# A nanobody against the ribonuclease P protein component

The starting design is a nanobody (VHH) set against a mostly helical face of the ribonuclease P protein component from Eubacteriales.

Target sequence: MNKALRLTNSASFNYIYRNGTALSSPILVLFYVKAAGLKFGVSVSKKVGGSVARNKAKRRIREAIRKILPRLGGNYNYVISAREGIADASFDDILGALLSLFEKAGHLKA

Starting design: DVQLVESGGGLVQPGGSLRLSCAASESLSEDDVMAWYRQGPGEQRELVAVITWLGVAIYADSVKGRFTISRDNAKNMVYLLMSNLRPEDTAVYYCNRPGHSPWGQGTQVTVSS

Every structure and binding outcome here comes from computation, not experiment. Numbering is sequential along each chain and follows no antibody scheme.

In the binder's CDR2, V50, V56 and I58 cover a patch formed by target I68, R71, L99 and L108. Binder T52 and the backbones of W53 and L54 hydrogen-bond to target E103, and the A57 backbone to target R71. In CDR1, V33 rests on target G96 and S100, while D31 forms a salt bridge with target K104. Framework Y37 and CDR3 P98 meet target D92, and the binder's G99 backbone bonds to target D93. All changes are made in the binder, each on the best design so far, called the working design.

## CDR2 and CDR3 at the acidic residues

Trial 1 is A57→E + P98→K, at the backbone bond to target R71 and the contact with target D92. The predicted effect is strongly negative. The model cannot place the variant reliably, so neither change can be singled out.

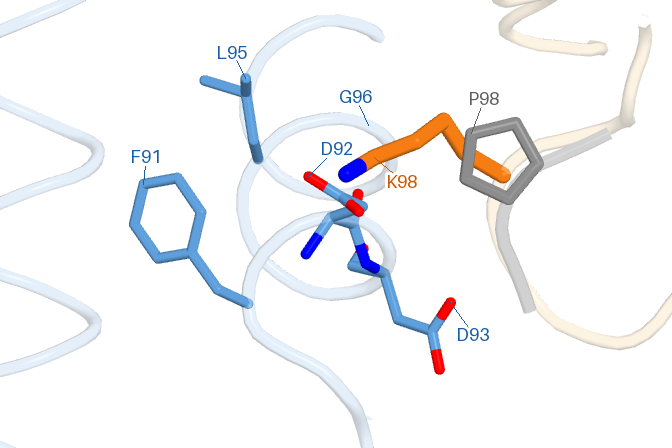
P98→K laid onto the earlier pose near target D92, L95 and G96, with the old side chain gray, the new one orange and target residues blue. Throughout, dashed lines are the polar contacts of just the one model drawn; the text follows the consensus of the predictions, so the two can differ.

Trial 2 is L54→I + G55→R. The leucine lies against target E103 and bonds to it through the backbone, while the glycine only grazes it. By the model, binding becomes far less likely, and no dependable pose emerges. Branching near the backbone or losing a flexible glycine may distort the turn.

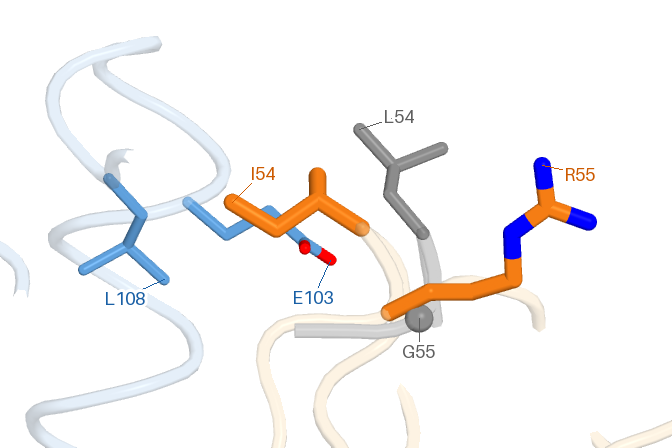
L54→I + G55→R laid onto the earlier pose beside target E103 and L108.

Trial 3, L54→R + H100→K, changes the same leucine at target E103 and a CDR3 histidine with no lasting contact. The predicted effect is positive, and both changes enter the working design. R54 keeps the leucine's interactions and K100 finds no steady partner, so the contacts leave the gain unexplained. Added positive charge may suit the nearby acidic residues.

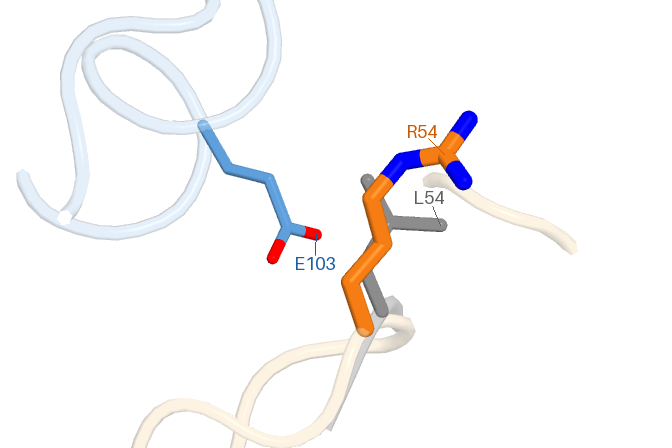
L54→R beside target E103.

Trial 4 is S29→F + P98→L. The CDR1 serine has no stable contact, and the proline now rests on target G96. The variant is more likely to bind, by the model, and becomes the working design. L98 spans target D92 and G96, while F29 stays unengaged. Binder V33 shifts from target S100 to L99, where binder V50 loosens its hold. Leucine plausibly covers the helix better, though its effect is not isolated.

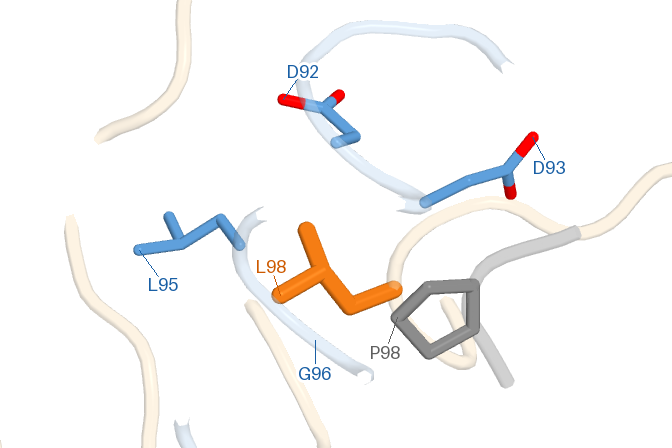
P98→L among target D92, D93, L95 and G96.

Trial 5, R54→I + L98→R, replaces the arginine at target E103 and the leucine over target D92 and G96. A large negative effect is predicted, with no trustworthy placement. Despite the neighboring aspartates, position 98 may be too enclosed for a charge, although isoleucine at 54 is also suspect.

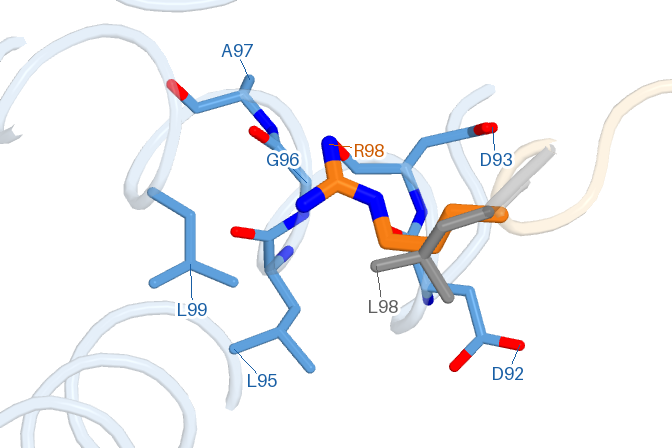
L98→R laid onto the earlier pose near target D92, D93 and G96.

## The helix face around target G96 and L99

Trial 6 is I58→L + L98→M. The isoleucine touches target I68, R71 and L99, and the leucine at 98 touches target D92 and G96. The model rates binding as more likely, and both changes are carried forward. L58 keeps target I68 and L99 but releases R71, while M98 adds target L95. Methionine's flexible, unbranched chain probably helps it reach that nonpolar surface.

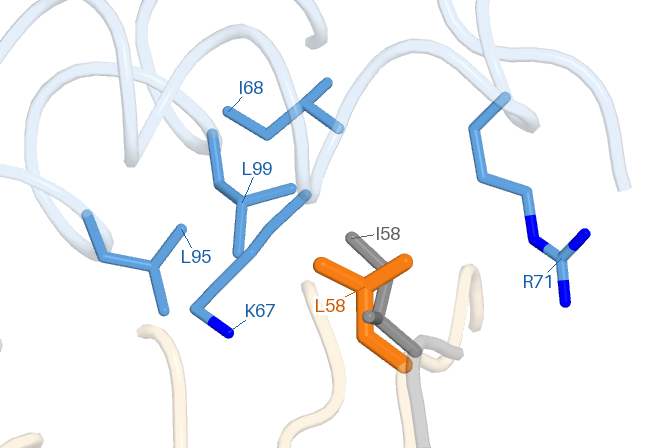
I58→L near target I68, R71 and L99.

Trial 7, M98→P + K100→Y, replaces the methionine across target D92, L95 and G96 and a lysine that now brushes target D93. The predicted effect is sharply negative. P98 retains only target G96, Y100 has no steady partner, and binder Y37 loses a hydrogen bond to target D92. Binder L47, V50 and G99 gain contacts, apparently without offsetting proline's shorter reach.

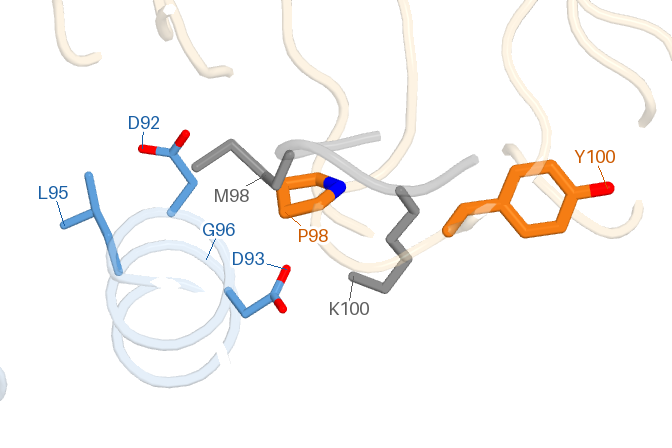
M98→P + K100→Y with target D92, D93, L95 and G96.

Trial 8 is V33→N + R54→Y, where valine sits on target G96 and L99 and arginine on target E103. The variant is far less likely to bind, by the model, and has no reliable pose. Burying a polar amide against nonpolar surface could be costly, but the tyrosine may contribute.

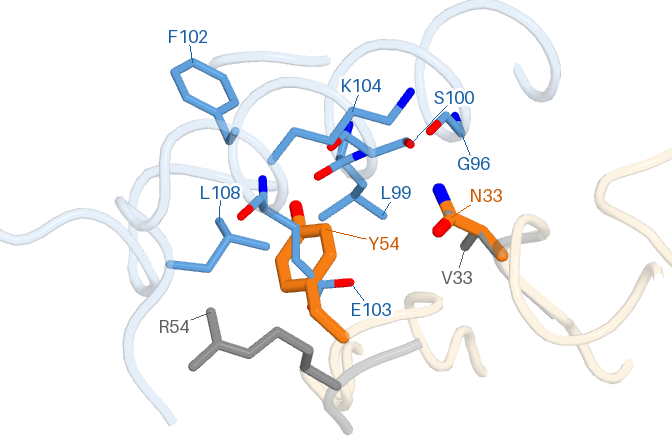
V33→N + R54→Y laid onto the earlier pose near target G96, L99 and E103.

## Target D93, E103 and K104

Trial 9 is W53→Y + K100→R. The tryptophan bonds to target E103 through its backbone, and the lysine skims target D93. The predicted effect is about neutral, so the working design stands. Y53 preserves the bond, as expected of an interaction that does not use the ring, and R100 makes no lasting contact.

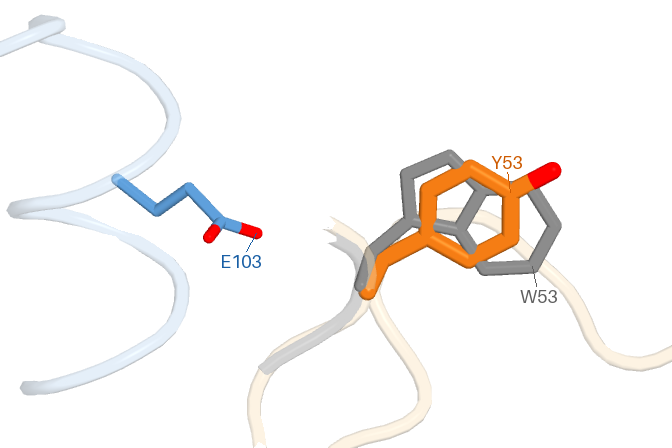
W53→Y beside target E103.

Trial 10, D31→L + M98→Y, changes an aspartate now only just reaching target S100 and K104, and the methionine on target D92, L95 and G96. Modelled binding becomes much less likely. L31 gains a backbone bond to target S100 and leans on K104, while Y98 trades target L95 for D93. Binder V33 loses target G96 and L99, and binder Y37 loses its hydrogen bond, suggesting that the bulky ring props the surfaces apart.

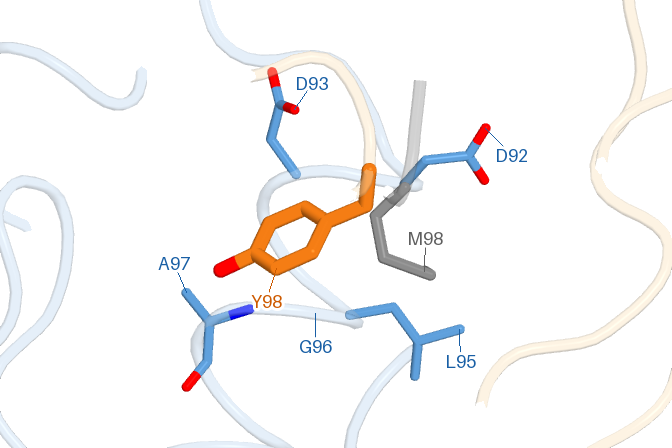
M98→Y among target D92, D93, L95 and G96.

Trial 11 is E30→R + R54→L, at a CDR1 glutamate with no steady partner and the arginine on target E103. The prediction is essentially unchanged, and neither change is kept. L54 makes the same contacts, R30 stays free, and binder K100 gains a salt bridge to target D93. Arginine therefore seems dispensable at 54, at least in this pairing.

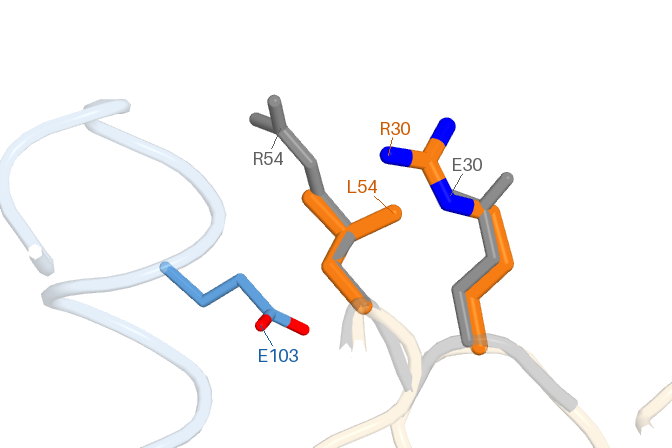
E30→R + R54→L with target E103.

## Binder positions 33, 54 and 98 along the helix

Trial 12, V33→H + M98→N, replaces two side chains that share target G96 and reach target L99 and L95, respectively. The predicted effect is heavily negative. No convincing pose is found, plausibly because both replacements bring polar groups to a largely nonpolar stretch.

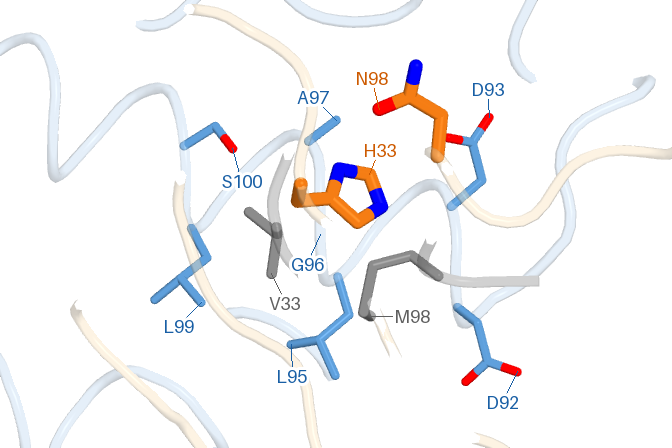
V33→H + M98→N near target L95, G96 and L99.

Trial 13 is R54→G + M98→L, altering the contacts with target E103 and with target D92, L95 and G96. By the model, the variant is less likely to bind. G54 keeps the backbone bond but has no side chain to lay against target E103, while L98 reaches the same residues as methionine. The lost packing or a looser turn may be responsible, though leucine could also fit less well.

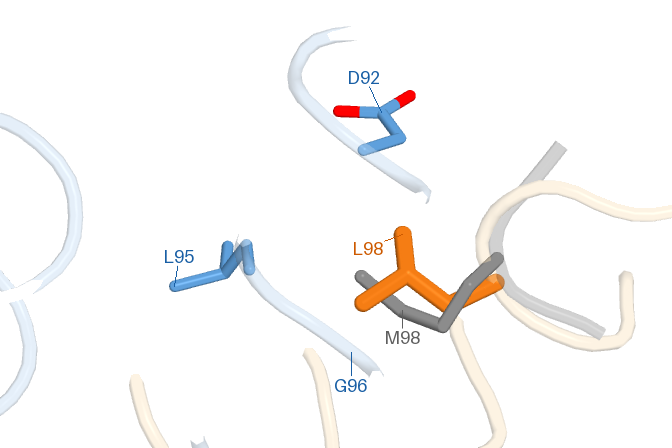
M98→L against target D92, L95 and G96.

Trial 14, V33→F + R54→H, puts rings in place of the valine on target G96 and L99 and the arginine on target E103. The prediction turns strongly negative, and placement is uncertain. Phenylalanine is nonpolar but may be too large for valine's space; the histidine's share is unknown.

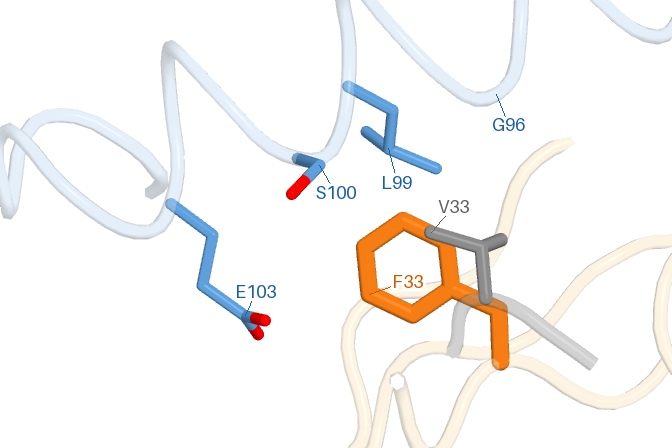
V33→F near target G96, L99, S100 and E103.

Trial 15 is D31→S + M98→Q. The aspartate lightly meets target S100 and K104, and the methionine covers target D92, L95 and G96. Binding is far less likely in the model. S31 only grazes target S100, and Q98 sits loosely by target D92, D93 and G96. Glutamine is about as long as methionine, which suggests that nonpolar character matters as well as reach.

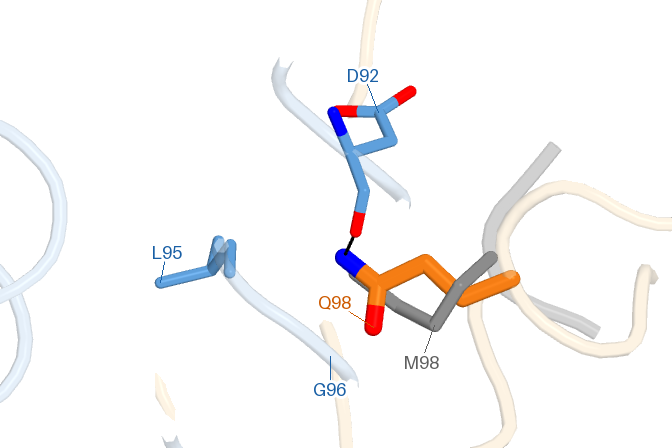
M98→Q beside target D92, L95 and G96.

## CDR2 over target I68, L99 and L108

Trial 16, G55→P + V56→F, changes the glycine at the fringe of target E103 and the valine on target R71 and L108. The predicted effect is large and negative. P55 still skims target E103, while F56 meets target L108 and K109. Binder L58 trades target I68 for R71, and binder V33 loses target L99. A stiffer turn or a larger side chain may pull the binder off the hydrophobic patch.

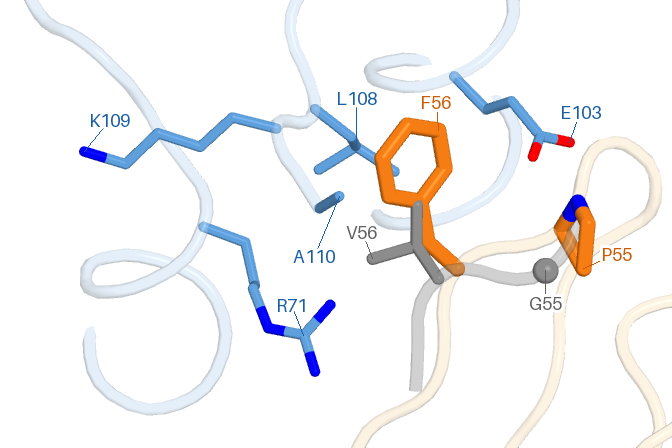
G55→P + V56→F near target R71, E103, L108 and K109.

Trial 17 is D31→Q + V50→W. Both old residues make only glancing contact, the aspartate with target S100 and K104 and the valine with target L99. The model finds the variant much less likely to bind. Q31 brushes only target S100, W50 lies against target L95, and binder L58 gains target R71. These contacts do not explain the drop; crowding by tryptophan or loss of the negative charge near target K104 might.

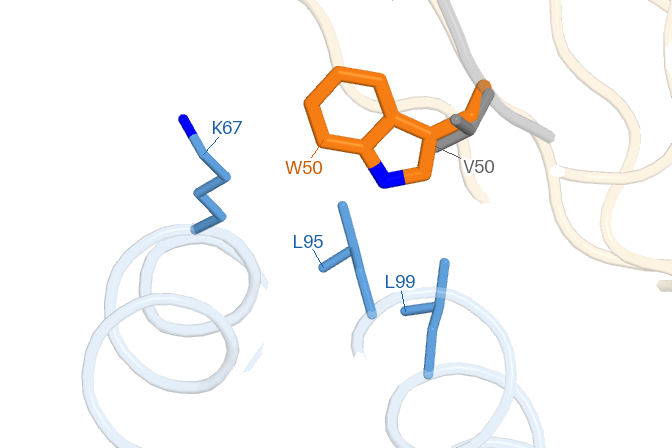
V50→W near target K67, L95 and L99.

## The whole interface

The best design is the working design from trial 6, which differs from the start by S29→F + L54→R + I58→L + P98→M + H100→K. By the model, it is far more likely to bind than the start, and its interface is predicted with confidence.

Final design: DVQLVESGGGLVQPGGSLRLSCAASESLFEDDVMAWYRQGPGEQRELVAVITWRGVALYADSVKGRFTISRDNAKNMVYLLMSNLRPEDTAVYYCNRMGKSPWGQGTQVTVSS

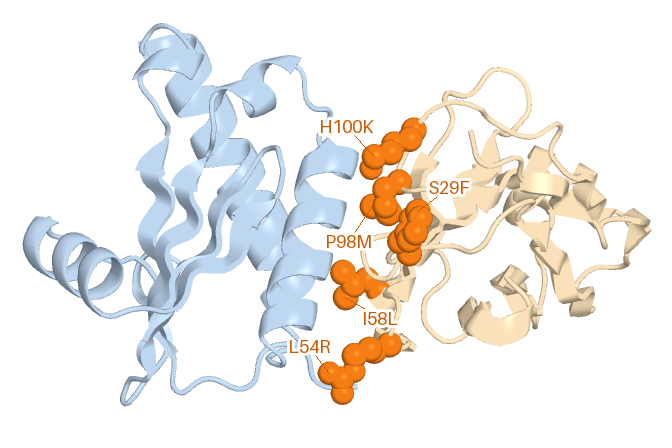
The final complex, with the target pale blue, the binder pale orange and side chains that differ from the start as orange spheres.

The predictions favor nonpolar, nonaromatic side chains along the target helix: methionine or leucine at binder 98 over target D92, L95 and G96, and a compact valine at binder 33 over target G96 and L99. Binder L58 and V56 extend this cover to target I68 and L108. Hydrogen bonds frame the patch, from binder Y37 to target D92, from the binder's A57 backbone to target R71, and from binder T52 and the backbone at 53 and 54 to target E103. Tryptophan or tyrosine serves at binder 53, and arginine or leucine at 54.

Because changes come in pairs, the cautions about single binder positions are inferences. The predictions disfavor charged, polar or aromatic residues at 98, as well as a return to proline there, and polar or bulky residues at 33. They also argue against large rings at 50 and 56 and against replacing G55 or D31.